# Tuning a nanobody against Brugia malayi cystatin CPI-2

The target was CPI-2, a cystatin (cysteine protease inhibitor) from the filarial worm Brugia malayi. The modelled site combined helical segments with several beta strands and their neighbouring loops.

Target sequence: LIHRREIPHMESKGQMQRGQVLLGGWQERSPEDNEILELLPSVLTKVNQQSNDEYHLMPIKLLNVSSQVVAGVKYKMEVQVARSECKKSASEQVNLKTCKKLEGHPDQVMTLEVWEKPWEDFLQVNILETKVLSSV

Starting nanobody (VHH) sequence: QVQLQESGGGLVQPGGSLRLSCAASGFTVSTSWTSWVRQAPGEGREWVSSILGSGANTFYAKSVKGRFTIARDNVKNTLYLLMDSLKSDDTAVYYCAKLKRGGGRSFASWGQGTQVTVSS

In silico complex, binder last:
Amino acid sequence: LIHRREIPHMESKGQMQRGQVLLGGWQERSPEDNEILELLPSVLTKVNQQSNDEYHLMPIKLLNVSSQVVAGVKYKMEVQVARSECKKSASEQVNLKTCKKLEGHPDQVMTLEVWEKPWEDFLQVNILETKVLSSV
Amino acid sequence: QVQLQESGGGLVQPGGSLRLSCAASGFTVSTSWTSWVRQAPGEGREWVSSILGSGANTFYAKSVKGRFTIARDNVKNTLYLLMDSLKSDDTAVYYCAKLKRGGGRSFASWGQGTQVTVSS
Repeated sequence: LIHRREIPHMESKGQMQRGQVLLGGWQERSPEDNEILELLPSVLTKVNQQSNDEYHLMPIKLLNVSSQVVAGVKYKMEVQVARSECKKSASEQVNLKTCKKLEGHPDQVMTLEVWEKPWEDFLQVNILETKVLSSV
Repeated sequence: QVQLQESGGGLVQPGGSLRLSCAASGFTVSTSWTSWVRQAPGEGREWVSSILGSGANTFYAKSVKGRFTIARDNVKNTLYLLMDSLKSDDTAVYYCAKLKRGGGRSFASWGQGTQVTVSS
């Protein structure tokens, strides 16, 4: 049986990368990782669906993030967020990337647990903690 | 412009092996979330396998786990599906796709597909 060797040594010149199996547990990730940053608008959309705030919260900065491979990927992250000028009462679809920060309100830091299964239409967000940042 | 082109399909006997390739342009395979999806005649599309991001984490449908391996070549910017122990139920057109983040089933781009036929 040659299935493990189906990609012969010629493939070594092409820098073949087989999939990796992680040995459990949470792994710290860079908060500047573009693939994680691309997920933030969808995460905040879910946060806003759970909120009674008059304004949509928008992401300001990803402060830290860890991930765990399960059935999909789970993240635990701290995100600095702010109220935006985009009101939830507006009838139009909101694009958080184009919203502007609403001045006069302190930022918040949210601790979130996020579960994503990219082959399913599944994104789950749990808000674990919210801290309001003091201006002093 | 994102483009994906599959190749490597063909006719194979049960128990045989094939390697599918997906040449990608317009995006970097090594940092993207990409998948193989198949469609048998008269059926909807069935997810087969995914390889996610810079960590190269892999996921497989139950029907193929242990028999199929997803892989990528970062220099050639190419995604692969190594198929072993093929069964008649694996007969389908196989597509590679780039995933949209946060949308699960919302694929950004598809290839044209490559036919795999498993018959004795």

Nothing here was measured: the structures were predicted, and each outcome came from comparing their computed interfaces. Residues are numbered sequentially along each chain, not by an antibody scheme. Each trial was built on and compared with the best design so far, called the baseline.

## CDR3 at the interface

In trial 1, with Arg105Gly in the binder's CDR3, predicted affinity stayed as poor as before. The starting design had no reliable placement on the target, and removing this long, positively charged side chain did not supply one.

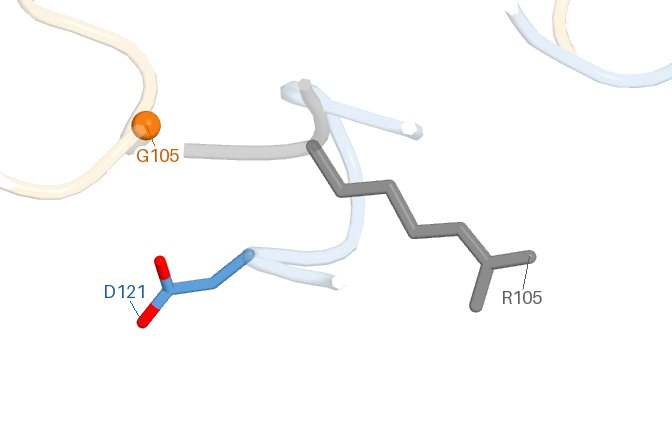
Arg105Gly near target Asp121, with the old binder laid onto the new pose, the old side chain in gray, the new residue in orange and the target in blue. Throughout, dashed lines are the polar contacts of just the one model drawn; the description keeps to bonds found in a majority of the models.

Trial 2 tried Arg105Ser, and the predicted binding was about unchanged. A small hydroxyl side chain left the placement uncertain too, so there were no trustworthy contacts to interpret.

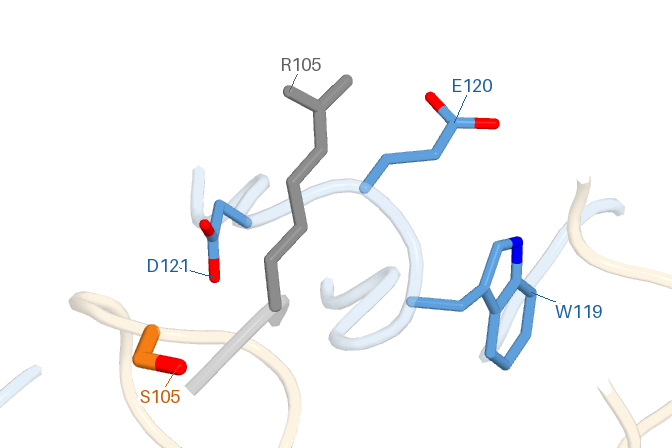
Arg105Ser beside target Trp119, Glu120 and Asp121.

In trial 3, variant Gly103Lys was modelled as an equally poor binder. Putting a positive charge in place of a flexible CDR3 glycine did not settle the pose, and the starting design remained the baseline.

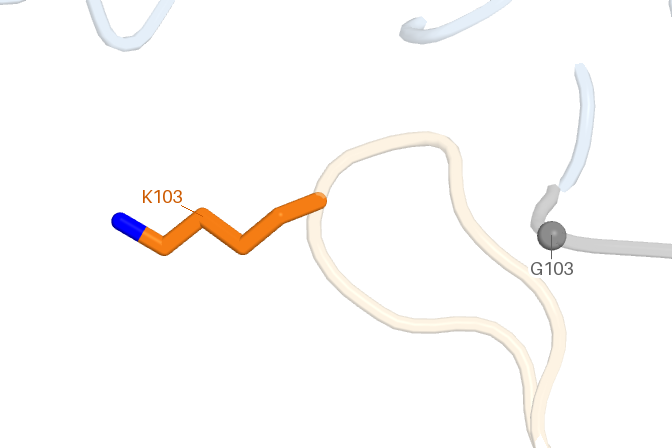
Gly103Lys, with the old binder laid onto the new pose and no target residue close enough to draw.

With Arg105Lys in trial 4, predicted affinity increased, and this variant became the baseline. Lysine kept the positive charge but carried it on a small amine instead of a broad guanidinium group. The complex now had an interpretable pose, although binder Lys105 only grazed target Asp121. That faint contact does not explain the gain.

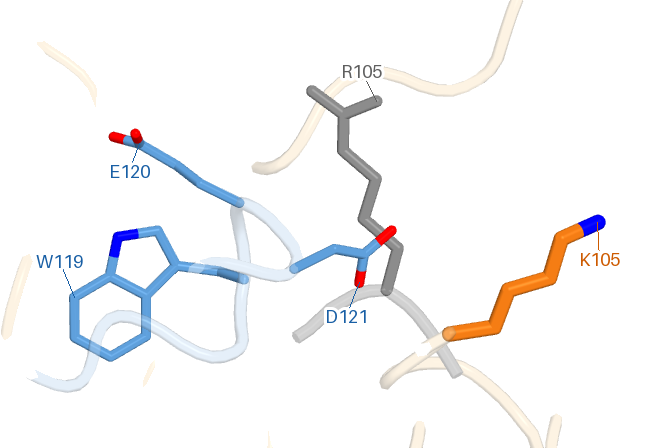
Arg105Lys beside target Trp119, Glu120 and Asp121.

Trial 5 made Arg101Phe, also in CDR3, and the prediction was weaker binding than the baseline. Binder Arg101 had formed salt bridges with target Glu38 and Glu116, and hydrogen bonds to the target's Tyr75 and Glu35 backbone. With phenylalanine, the nanobody could no longer be placed reliably. This acidic patch presumably needed a positive charge and hydrogen bond donors, and a phenyl ring offers neither. Arg101 stayed.

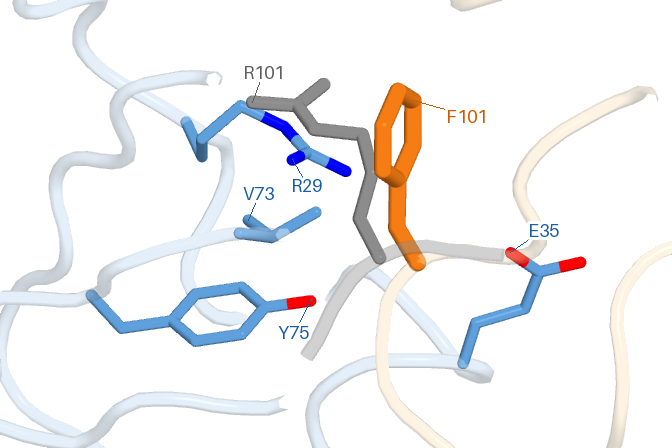
Arg101Phe with target Arg29, Glu35, Val73 and Tyr75, the old binder laid onto the new pose.

## CDR1 and CDR2 against the strands and loops

In trial 6, the CDR2 variant Gly55Glu was modelled as probably a poorer binder. Binder Gly55 had only brushed target Gln20, whereas the glutamate lay against target Arg29 and formed a salt bridge with it. However, the pose moved. Binder Ala56 and Thr69 gained packing along target Pro8 to Met10, while binder Trp33 left target Val73, and binder Ser50 and Leu52 left target Trp119. The new charge pair may not have repaid that lost packing, and Gly55 was retained.

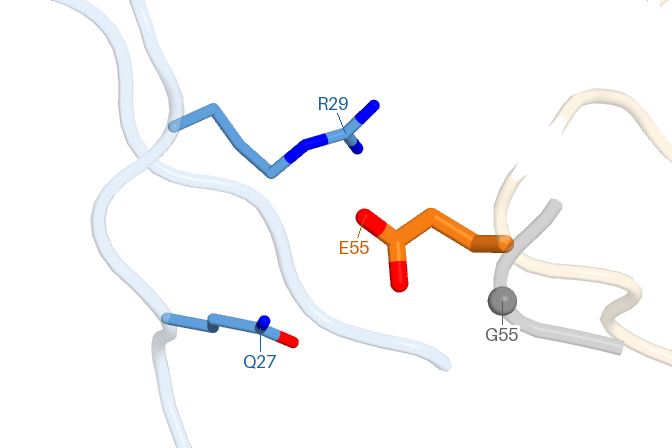
Gly55Glu with target Gln27 and Arg29.

With Trp33Tyr in CDR1, trial 7, predicted affinity probably decreased. Binder Trp33 had hydrogen bonded to target Glu35 and rested against target Val73, Glu116 and Pro118. Tyrosine kept the hydrogen bond and packed against Glu35 and Pro118, but no longer against Val73 or Glu116. As the pose shifted, binder Arg19 gained contact with target His9 and Met10, and binder Arg101 lost its hydrogen bond to target Tyr75. The smaller ring seemed to cover this surface less well than the indole.

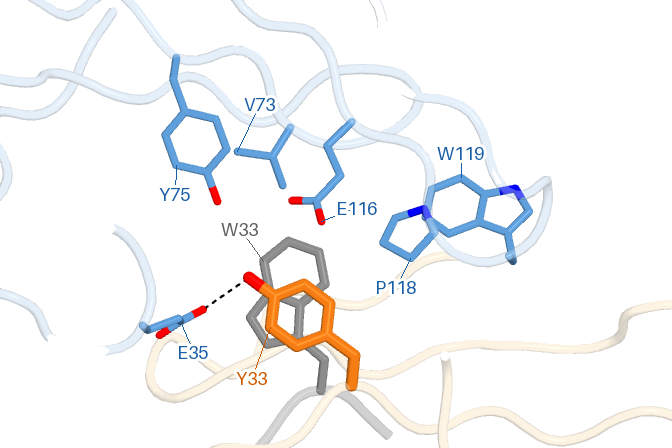
Trp33Tyr among target Glu35, Val73, Tyr75, Glu116, Pro118 and Trp119.

Trial 8 tested Trp33Ile, and the computed verdict was that binding probably weakened. Isoleucine has no side-chain hydrogen bond donor, and it merely skimmed target Glu35, Glu116 and Pro118. The pose moved again, with binder Leu52 trading target Trp119 for Val73. Together, these two trials suggested that position 33 benefited from a broad ring, with neither a hydrogen bond nor hydrophobicity sufficient alone. Trp33 stayed.

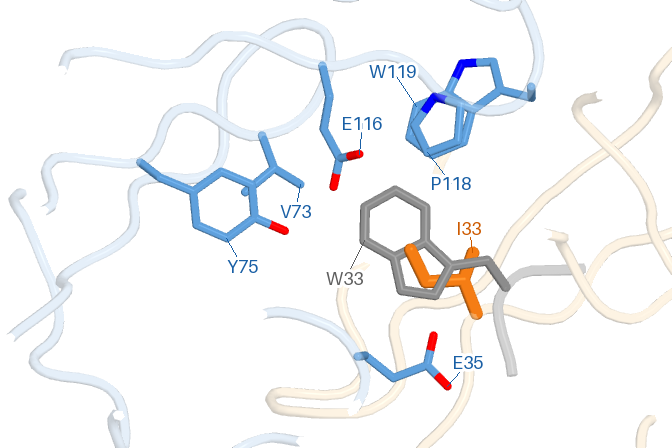
Trp33Ile among target Glu35, Val73, Tyr75, Glu116, Pro118 and Trp119.

In trial 9, the CDR2 variant Asn57Ile came out as a weaker predicted binder and was dropped. Binder Asn57 had rested on target Val69. A hydrophobic replacement might seem suited to a valine, yet no dependable pose remained. Isoleucine's branching close to the backbone may have fitted the loop poorly, but there were no contacts to confirm that.

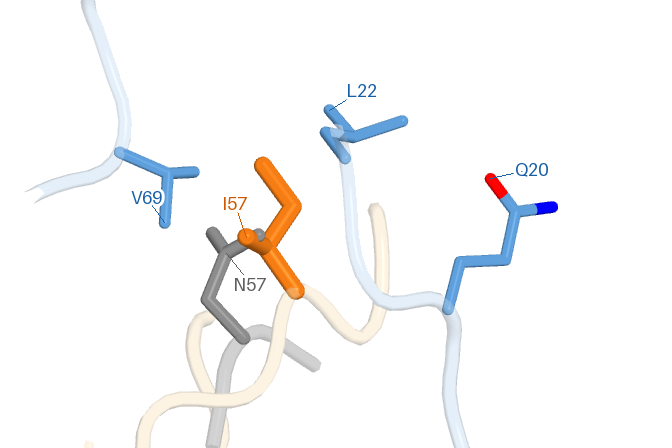
Asn57Ile with target Gln20, Leu22 and Val69.

With Leu52Ser in trial 10, predicted affinity rose, and the substitution joined Lys105 in the baseline. Binder Leu52, in CDR2, had packed against target Trp119, whereas serine made only glancing contact with target Glu35. In the shifted pose, binder Trp33 and Leu99 gained packing on Trp119, and the binder's Gly53 backbone hydrogen bonded to Glu35. Binder Trp33 lost target Val73, and binder Asp73 lost target Met10. The benefit was plausibly indirect, with a smaller side chain letting other residues close around the target's tryptophan.

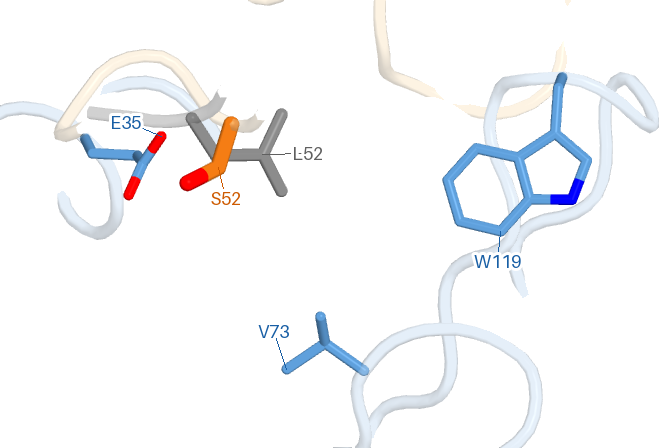
Leu52Ser with target Glu35, Val73 and Trp119.

## CDR3 and the target's Trp119 loop

Trial 11 introduced Ser106Asn, and binding was predicted to weaken relative to the baseline. Binder Ser106 had hydrogen bonded to the backbone of target Pro118 and held target Asp121 through both its side chain and its backbone. Asparagine kept no consistent contact. The nanobody shifted, gaining framework contacts with target Arg5 and Pro8, while binder Phe107 came off target Trp119. Although also polar, asparagine was perhaps too long for the geometry that serine satisfied. Ser106 stayed.

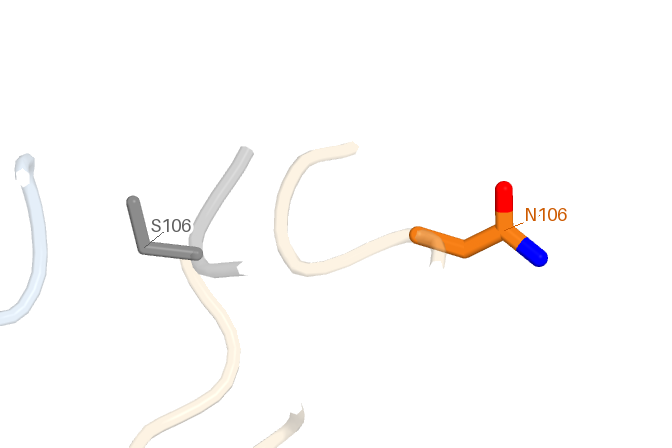
Ser106Asn, with the old binder laid onto the new pose and no target residue near enough to draw.

## The CDR2 face

In trial 12, variant Gly53Lys was modelled as roughly equivalent to the baseline and was not kept. Lysine preserved the backbone hydrogen bond to target Glu35, packed against that residue and added a salt bridge to target Glu38. But the pose shifted, binder Ser54 lost its hydrogen bonds to Glu35, and binder Trp33 left target Trp119. Gains and losses apparently cancelled.

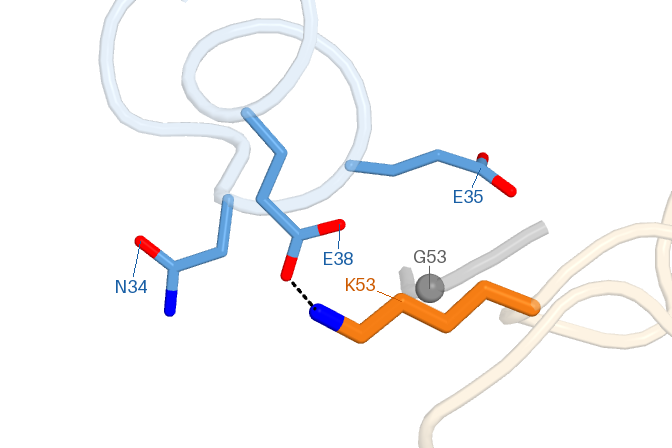
Gly53Lys with target Asn34, Glu35 and Glu38.

With Thr58Asp in trial 13, predicted affinity stayed about level, so the baseline stood. Binder Thr58 had scarcely reached target Lys13, while aspartate packed against it and formed a salt bridge. New backbone hydrogen bonds to target Glu11 and Gly14 also appeared. These gains may have been offset by lost packing between binder Trp33 and target Glu35, and between binder Leu99 and target Trp119.

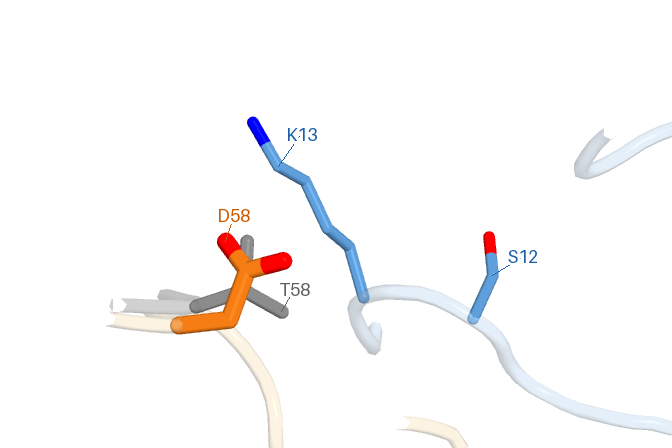
Thr58Asp with target Ser12 and Lys13.

Trial 14 made Asn57Phe, and the prediction was improved binding, so it was carried forward. In this baseline, binder Asn57 had only lightly touched target Val69 and Val73. Phenylalanine packed against both, and against target Arg29 and Ser67. Binder Trp33 regained Val73 but gave up its hydrogen bond and packing with target Glu35, and binder Arg101 lost packing on target Pro118. A flat ring probably covered this stretch of sheet better than a small amide. Isoleucine had fared differently, suggesting that shape mattered, although it was tested before Leu52Ser.

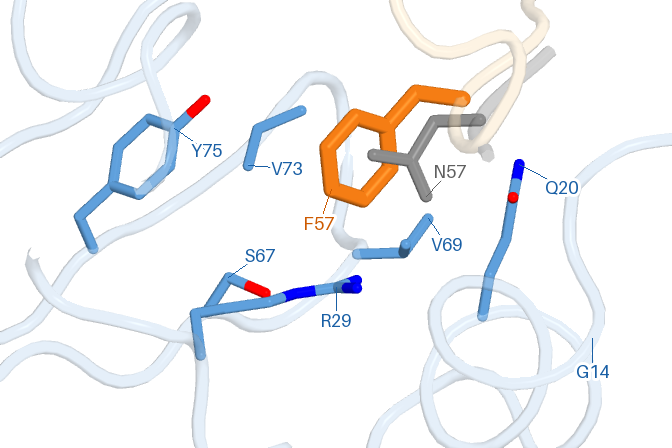
Asn57Phe with nearby target residues including Arg29, Ser67, Val69 and Val73.

## The interface as a whole

The best design combined Leu52Ser, Asn57Phe and Arg105Lys. It was predicted to bind far better than the start, with moderate confidence in the modelled interface.

Final sequence: QVQLQESGGGLVQPGGSLRLSCAASGFTVSTSWTSWVRQAPGEGREWVSSISGSGAFTFYAKSVKGRFTIARDNVKNTLYLLMDSLKSDDTAVYYCAKLKRGGGKSFASWGQGTQVTVSS

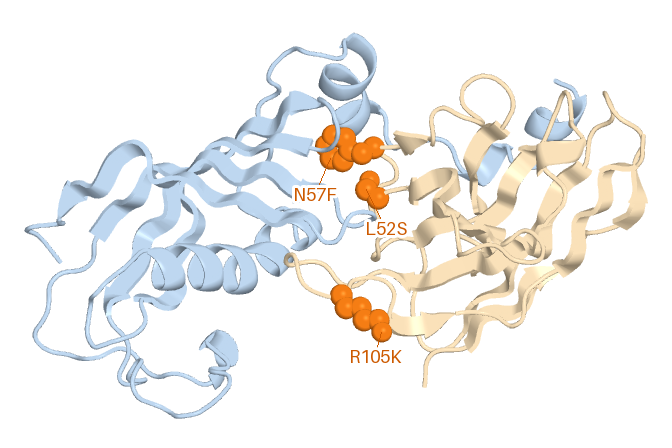
The whole final complex, with the target in pale blue, the binder in pale orange and the side chains that differ from the start as orange spheres.

The predictions favored a largely aromatic enclosure for target Trp119, formed by binder Trp33, Trp47, Ser50, Leu99, Phe59 and Phe107, with a small side chain at position 52. Beside it, binder Phe57 and Phe59 covered target Val69 and Val73. Binder framework residues also met the target's N-terminal segment, but no substitution tested them.

Around that core, the favored binder had arginine at 101 for the acidic patch at target Glu116, Gly53 and Ser54 hydrogen bonding to target Glu35, and a compact serine at 106 for target Pro118 and Asp121. Lysine was preferred at binder position 105, for reasons the contacts left unclear.

The predictions disfavored phenylalanine at 101, asparagine at 106, isoleucine at 57 and probably smaller side chains at 33. They also gave no reward for new CDR2 salt bridges that came with lost packing on target Trp119.